Client: What is the starting design, and how does it sit on its target?

The target is ribosome maturation factor RimP from Pyrodictiaceae, possibly a single domain of it: MREGGKLARLLEKALKPIVEALGIDINDVENLEIDPYGPRVVLEARPRRGRTRSVFLDASPDGVELVASLEAPRGLDPRELEERLAELLEESPETQGVEEYDVDYDPEAGEARITLHARLVAELPGVGELERLLEEALGGLQTGGRTAK

The starting design is a 94-residue minibinder: MSIKEKIQEEIMKEFPDYDIVILFIKYPSLGYSEVNVLFYNIKEEEVEEIKKKILSIIEKYIDTKEYDIDVSVEYDPEDNVYIIVFTITKKKLN

The two are predicted to dock like this:
């Protein structure tokens, strides 16, 4: 028996809150995979605006992993950028439900990758907040690298 | 441009005044994939023509010698949405 329409309806209802919580356009979703036996959902998106180049979400009863790849300037000191961004993530009210944070900056590619683990999608910050935190981290480095006012 | 992006672009171009959501869904453990096209606030009498137009678009990019494309329609009255589901399954070769 084919159940595509029933599953699509259930998915659309679940997917809308997810994309809304993440702050992405549902039409920017490039890959959506479903395992009804887990259950498990994998979502990949390529937002067309802002610094966010890709979003990966992997959700199951064991928890949620979010990976956001953000455009950043090339050639910065990875330790400084990664440490500052991690501090901002930990201090942000929008990340209170996040259990673990990881930041990986590739200075040659100009890319900051933020990995978050949480129990629920609703406990994750949206991509717009991640972009704002990156901008704040970048501003701090430029100010900190100059002694003059 | 990917096959998904070409299909999406043609559907949006064919139906510019409609409220549409397009979902490309894979079910790896079940061995098939779907193109789900959700049309909000359309009349039931429009559905058959819409189905035929979208199937024609999908068939431009999906090799029907290798894949079966099956079409079904669902209606959700809560959101007044018609969900047109194109199920794409690889043909068995023997």
């Amino acid at each position: 028996m084919r159940e595509g329409g029933k599953l699509a309806r259930l998915l659309e209802k679940a997917l809308k809150p997810i994309v809304e919580a993440l702050g992405i356009d549902i039409n920017d979703v490039e890959n959506l995979e479903i395992d009804p036996y887990g259950p498990r959902v994998v979502l990949e998106a390529r937002p067309r605006r802002g610094r966010t180049r890709s979003v990966f979400l992997d959700a199951s009863p064991d928890g949620v992993e979010l990976v956001a790849s953000l455009e950043a300037p090339r050639g910065l000191d990875p330790r400084e950028l990664e440490e500052r961004l991690a501090e901002l993530l930990e201090e942000s009210p929008e990340t209170q439900g996040v259990e673990e944070y990881d930041v990986d900056y590739d200075p040659e590619a100009g890319e900051a990758r933020i990995t978050l683990h949480a129990r629920l999608v609703a406990e994750l910050p949206g991509v717009g907040e991640l972009e704002r935190l990156l901008e704040e981290a970048l501003g701090g480095l430029q100010t900190g690298g100059r002694t003059a006012k | 441009m990917s096959i998904k992006e070409k299909i999406q672009e043609e559907i949006m171009k064919e139906f510019p005044d409609y409220d549409i959501v397009i979902l490309f869904i894979k079910y790896p453990s079940l061995g098939y994939s779907e193109v789900n096209v959700l049309f909000y606030n359309i009349k039931e009498e429009e559905v058959e023509e819409i189905k035929k137009k979208i199937l024609s678009i999908i068939e431009k990019y999906i090799d029907t010698k290798e894949y079966d494309i099956d079409v079904s329609v669902e209606y959700d009255p809560e959101d007044n949405v018609y969900i047109i589901v194109f199920t794409i399954t690889k043909k068995k070769l023997n």

Consultant: It has helices and four strands, but no reliable placement on RimP, so its contacts cannot be assigned. All structures and mutation effects here are inferred from computed predictions, not measured. Each trial is compared with the best design so far, the incumbent.

Client: Trial 1 changes binder Leu30 to Lys. What happens?

Consultant: This loop leucine has no identifiable partner. Predicted binding is reduced when it becomes charged, and the mutation is dropped. With neither version placed reliably, contacts cannot say why.

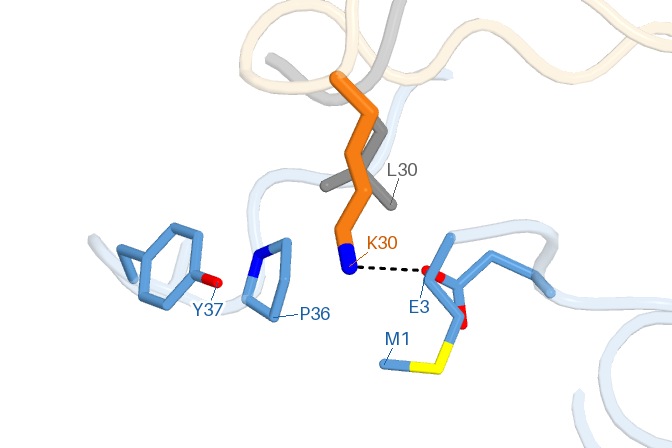
Leu30 to Lys near target Met1, Glu3, Pro36 and Tyr37, with the old side chain gray, the new one orange and target residues blue. Dashes in these pictures mark polar contacts in a single prediction; some don't hold up in repeat predictions, and the text doesn't count them.

Client: What about trial 2, binder Lys26 to Asn?

Consultant: A long, charged side chain in the first strand becomes shorter and neutral. Predicted binding is essentially unchanged and the placement stays uncertain, so Lys26 remains.

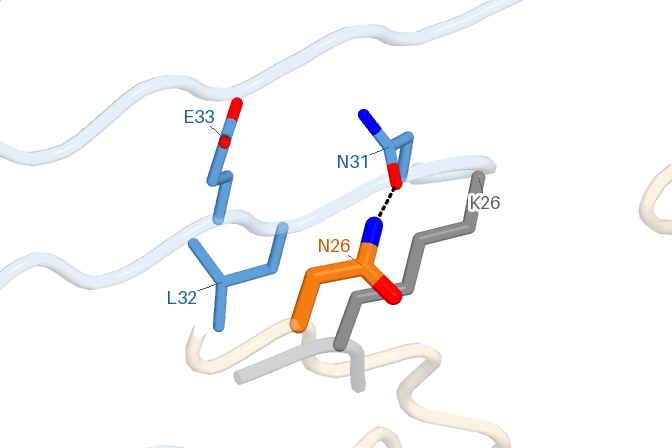
Lys26 to Asn, with target Asn31, Leu32 and Glu33.

Client: Trial 3 takes binder Asp70 to Thr, in the third strand.

Consultant: The predicted effect is neutral. Threonine generally suits strands better than aspartate, but no defined interface appears, and it is not kept.

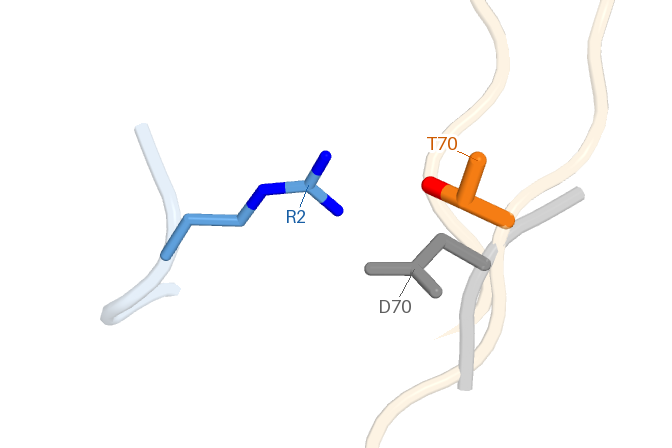
Asp70 to Thr, with target Arg2.

Client: And binder Glu34 to Pro, in trial 4?

Consultant: This second-strand mutation comes out about level and is left behind. Proline often disrupts strands, so a tie between two poorly placed designs is weak evidence that it is harmless.

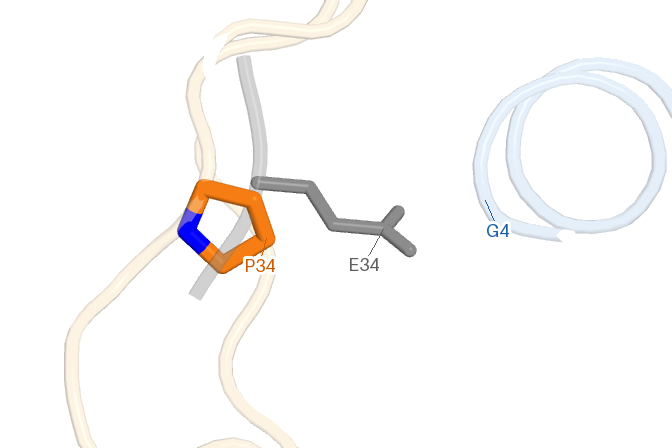
Glu34 to Pro, with target Gly4.

Client: Trial 5 pairs binder Val21 to Tyr with Tyr27 to Ser.

Consultant: The first strand gains an aromatic ring at one position and loses one at another. The pair is computed to be unfavorable and is discarded. There are no dependable contacts to explain it, and neither mutation is isolated.

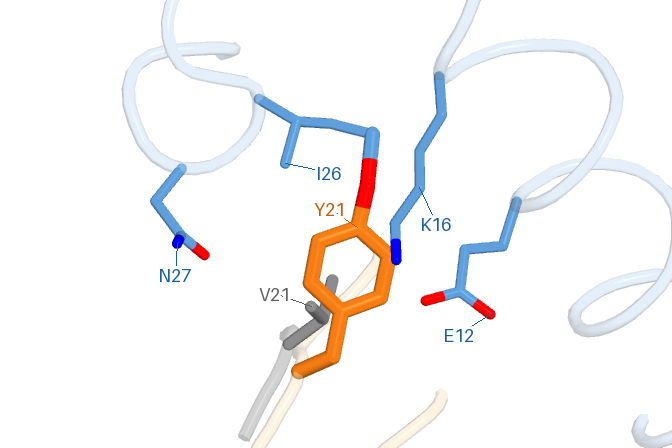
Val21 to Tyr, with target Glu12, Lys16, Ile26 and Asn27.

Client: What does binder Val85 to Tyr do in trial 6?

Consultant: It puts a larger side chain on the fourth strand. Expected affinity stays about the same, the binder remains unsettled, and Val85 is retained.

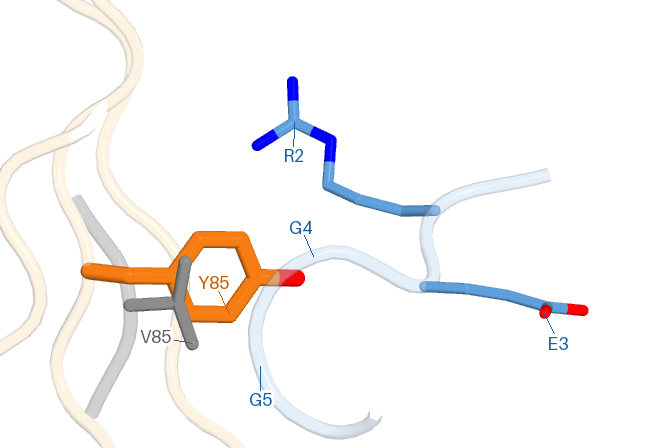
Val85 to Tyr, with target Arg2, Glu3, Gly4 and Gly5.

Client: Trial 7 combines binder Tyr27 to Ile and Asp79 to Gln.

Consultant: One replaces a first-strand ring with a branched chain, and the other removes a loop charge. Together they are expected to reduce affinity, so neither is kept. Both trials replacing Tyr27 fare worse, but each includes another mutation, leaving the cause open.

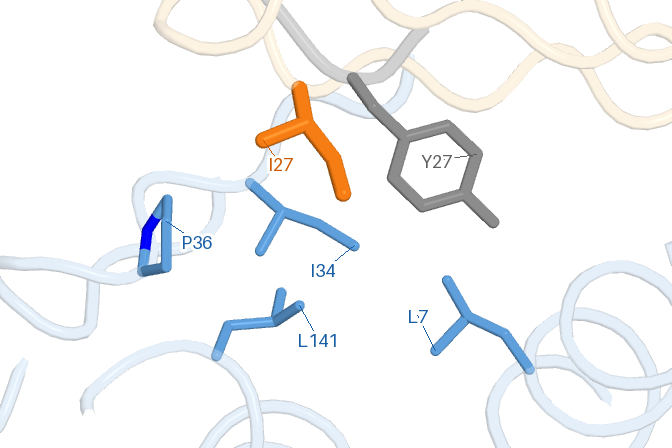
Tyr27 to Ile, with target Leu7, Ile34, Pro36 and Leu141.

Client: Trial 8 has binder Ile22 to Thr, Ser29 to Arg and Asp76 to Glu.

Consultant: These lie in the first strand, a loop and the third strand, respectively. Predicted binding is about unchanged, still without a clear docking position. The set is passed over, though opposing effects could be hidden within it.

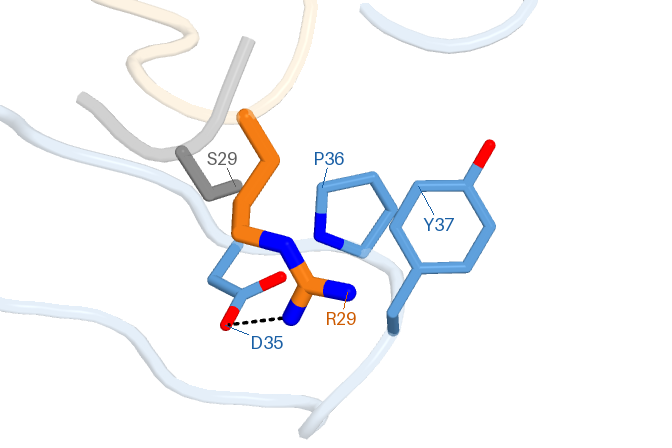
Ser29 to Arg, with target Asp35, Pro36 and Tyr37.

Client: How about trial 9, binder Lys26 to Arg and Tyr40 to Phe?

Consultant: The first strand keeps its positive charge, and the second keeps its ring but loses a hydroxyl. The result is roughly tied by the score, with no interface resolved, and the incumbent stays.

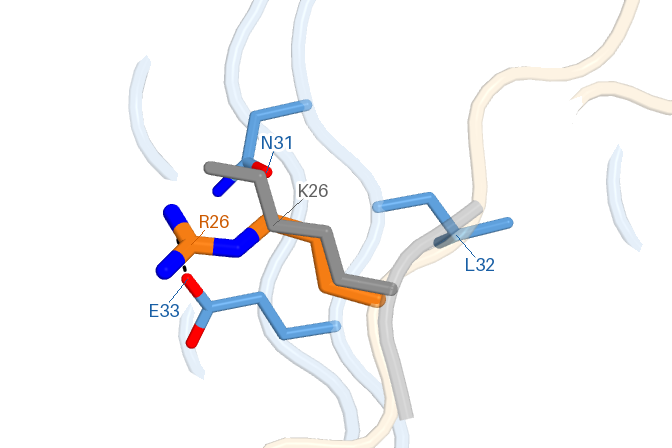
Lys26 to Arg, with target Asn31, Leu32 and Glu33.

Client: Trial 10 changes binder Ile25 to Phe, Ser29 to Ala and Asp76 to Gln.

Consultant: That adds bulk to the first strand, removes a loop hydroxyl and neutralizes a third-strand charge. The predicted effect is negative, and all three are dropped. Without a trustworthy complex, the reason is unclear.

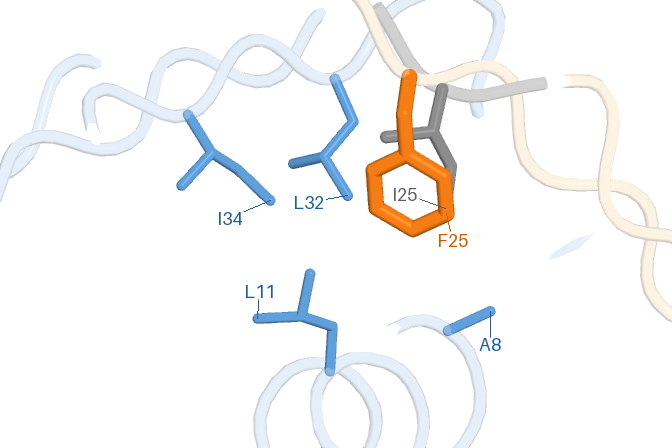
Ile25 to Phe, with target Ala8, Leu11, Leu32 and Ile34.

Client: And trial 11, binder Thr87 to Asp?

Consultant: This adds a negative charge to the fourth strand. It is computed to be about neutral, the placement remains undefined, and the starting design is still the incumbent.

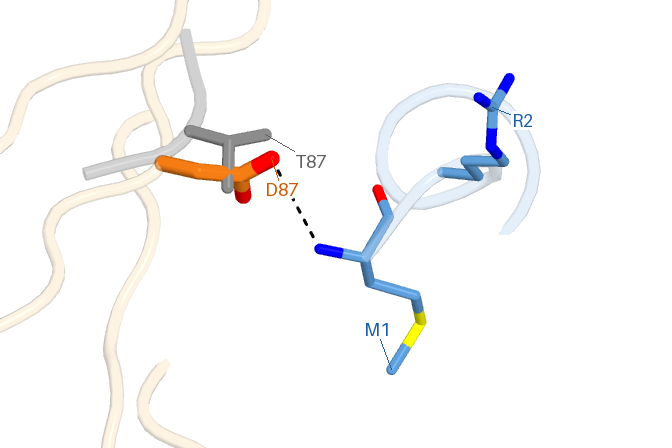
Thr87 to Asp, with target Met1 and Arg2.

Client: Trial 12 takes binder Ile25 to Val.

Consultant: This first-strand isoleucine has no assignable contacts, and valine is one carbon smaller. Predicted binding is improved, making this the new incumbent. The binder now takes a defined position, with Val25 against Leu32 and Ile34 on a target strand. A plausible inference is that this hydrophobic patch suits a compact side chain that lets the strands approach closely. That fits the poorer result with phenylalanine, although other mutations accompany it there.

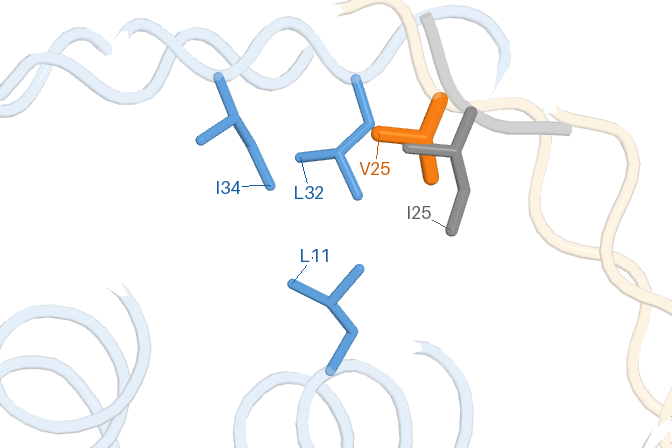
Ile25 to Val, with target Leu11, Leu32 and Ile34.

Client: With Val25 in place, trial 13 changes binder Leu23 to Arg.

Consultant: Leu23, on the same face of that strand, rests against target Leu11, Glu12, Leu15 and Ile26. The mutation is expected to enhance affinity and is carried forward. Arg23 forms a salt bridge with target Glu12, hydrogen bonds to the backbone of target Ile26 and Val29, and lies against target Val29 and Leu32. Arginine probably suits this mixed site because its stem provides packing while its tip reaches polar groups that leucine cannot satisfy.

The binder also shifts. Its Gln8, Met12 and Ile20 lose their contacts with target Asn27, which now touches binder Val21 and hydrogen bonds to binder Tyr40. Binder Phe24 gains a backbone-to-backbone hydrogen bond with target Glu30.

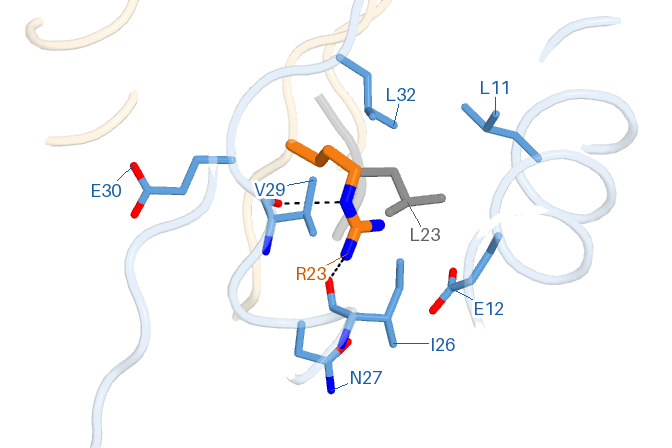
Leu23 to Arg, with target Leu11, Glu12, Ile26, Val29 and Leu32 among the residues drawn.

Client: Trial 14 pairs binder Gln8 to Lys with Glu74 to Asp.

Consultant: Gln8, in the first helix, only grazes target Glu30, while Glu74, in the third strand, lies against target Arg9. The pair is superior by the score, and both join the incumbent. Lys8 makes a salt bridge with target Glu30, and the shorter Asp74 sits against Gly5 and Lys6 of the target helix. Binder Glu78 gains a salt bridge with target Lys13, while binder Tyr27 loses touch with target Leu7. Better charge pairing may explain the gain, but neither mutation can be credited alone.

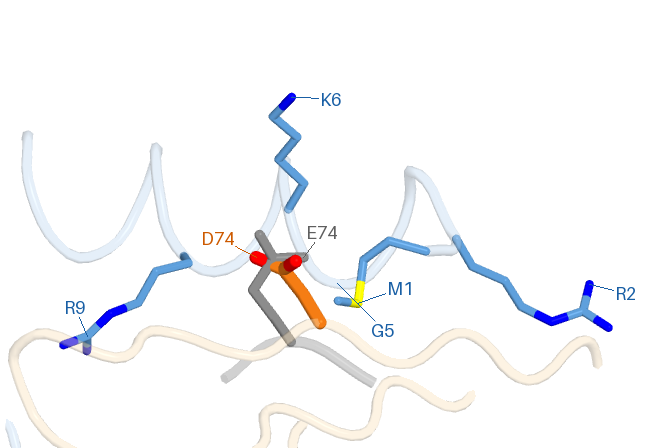
Glu74 to Asp, with target Met1, Arg2, Gly5, Lys6 and Arg9.

Client: Trial 15 changes binder Phe15 to Tyr, Lys26 to Ser and Tyr32 to Phe.

Consultant: Phe15, in a loop, and Tyr32, in the second strand, make no consistent contact with RimP. Lys26 pairs through its backbone with target Leu32 and Ile34 and leans on target Glu33. The combination is computed to be favorable, so all three are kept.

Ser26 preserves the backbone bonds without the Glu33 contact, and both aromatics remain off the interface. Binder Leu30 now meets target Pro36, and binder Asp70 meets target Met1. Target Arg9 gains a salt bridge with binder Asp74 and loses one with binder Asp79, while binder Arg23 stops touching target Glu30. A small readjustment may be responsible, but the contacts do not identify which mutation matters.

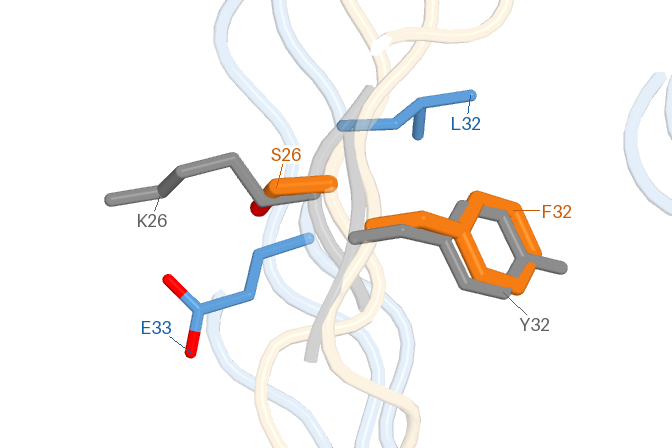
Lys26 to Ser and Tyr32 to Phe, with target Leu32 and Glu33.

Client: Trial 16 has binder Lys8 to Leu, Val25 to Ile and Asp74 to Glu.

Consultant: In the incumbent, Lys8 pairs with target Glu30 and Val25 touches target Leu32. Asp74 sits against target Gly5 and Lys6 and forms a salt bridge with target Arg9. Predicted binding is greatly reduced, and the set is rejected. The binder no longer has a reliable placement. Leucine cannot make the salt bridge, and the other two mutations lengthen side chains where space may be tight. Their shares are unknown, and Glu74 does allow a defined interface in earlier incumbents.

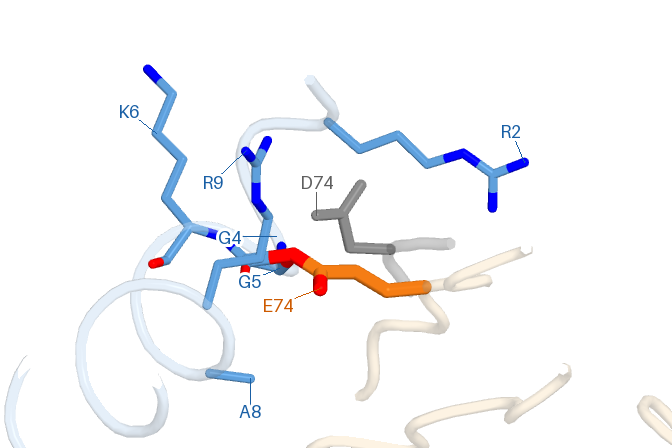
Asp74 to Glu, with target Arg2, Gly4, Gly5, Lys6, Ala8 and Arg9.

Client: What of trial 17, binder Arg23 to Leu and Val25 to Ile?

Consultant: Arg23 engages target Glu12 and the backbone of target Ile26 and Val29, and both binder residues touch target Leu32. The predicted effect is strongly negative, so the incumbent stands. Leu23 rests on target Glu12 and Ile26 without those polar bonds, and Ile25 contacts target Leu32 and Ile34.

The binder shifts, and its Lys8 trades the salt bridge with target Glu30 for hydrogen bonds to the backbone of target Asn27 and Val29. Target Glu30 also loses its backbone bond with binder Phe24 and ends up near the like charge of binder Glu5. Binder Val21 leaves target Asn27. Arg23 and Val25 probably help hold the strands in alignment, consistent with their separate gains in trials 12 and 13.

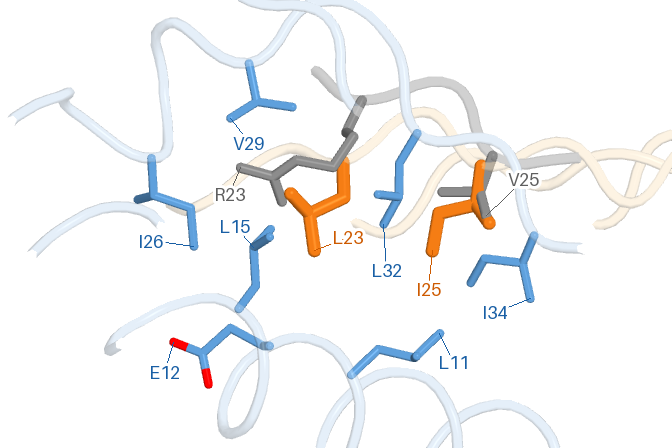
Arg23 to Leu and Val25 to Ile, with target Leu11, Glu12, Leu15, Ile26, Val29, Leu32 and Ile34.

Client: Trial 18 changes binder Lys52 to Glu.

Consultant: Lys52, in the second helix, has no lasting contact with the target. Predicted binding is about unchanged, and the mutation is not adopted. Glutamate finds no partner either, which likely explains why reversing the charge matters so little.

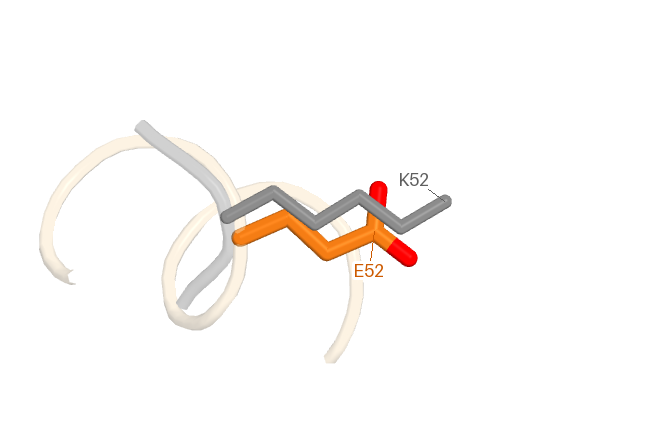
Lys52 to Glu, with no target residue near enough to be drawn.

Client: Which design comes out best overall?

Consultant: The incumbent from trial 15: MSIKEKIKEEIMKEYPDYDIVIRFVSYPSLGFSEVNVLFYNIKEEEVEEIKKKILSIIEKYIDTKEYDIDVSVDYDPEDNVYIIVFTITKKKLN

It carries Gln8 to Lys, Phe15 to Tyr, Leu23 to Arg, Ile25 to Val, Lys26 to Ser, Tyr32 to Phe and Glu74 to Asp. Its predicted binding is far better than the starting design's, and its interface is modelled with confidence.

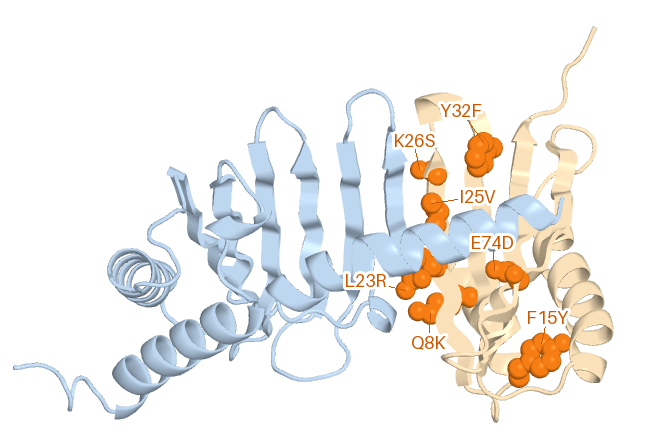
The final complex, with the target pale blue, the binder pale orange and side chains that differ from the start as orange spheres.

Client: So what does this target want from a binder?

Consultant: The predictions favor a strand that pairs with the backbone of target Glu30, Leu32 and Ile34, here through binder Phe24 and Ser26. The best-supported side chains are a compact, hydrophobic valine at binder position 25, against target Leu32, and an arginine at 23, reaching target Glu12 and the backbone of target Ile26 and Val29.

Around that core they favor complementary charges, although these are not tested singly: binder Lys8 opposite target Glu30, and binder Asp74, Asp76 and Glu78 facing the basic patch of target Arg9 and Lys13. Binder Tyr27 through Leu30 extend the modelled interface over target Glu33 through Tyr37.

They argue against side chains larger than valine at binder position 25, leucine at 23, and removing the positive charge at 8 while lengthening 25 and 74. A charge reversal away from the interface, as at 52, offers no predicted gain.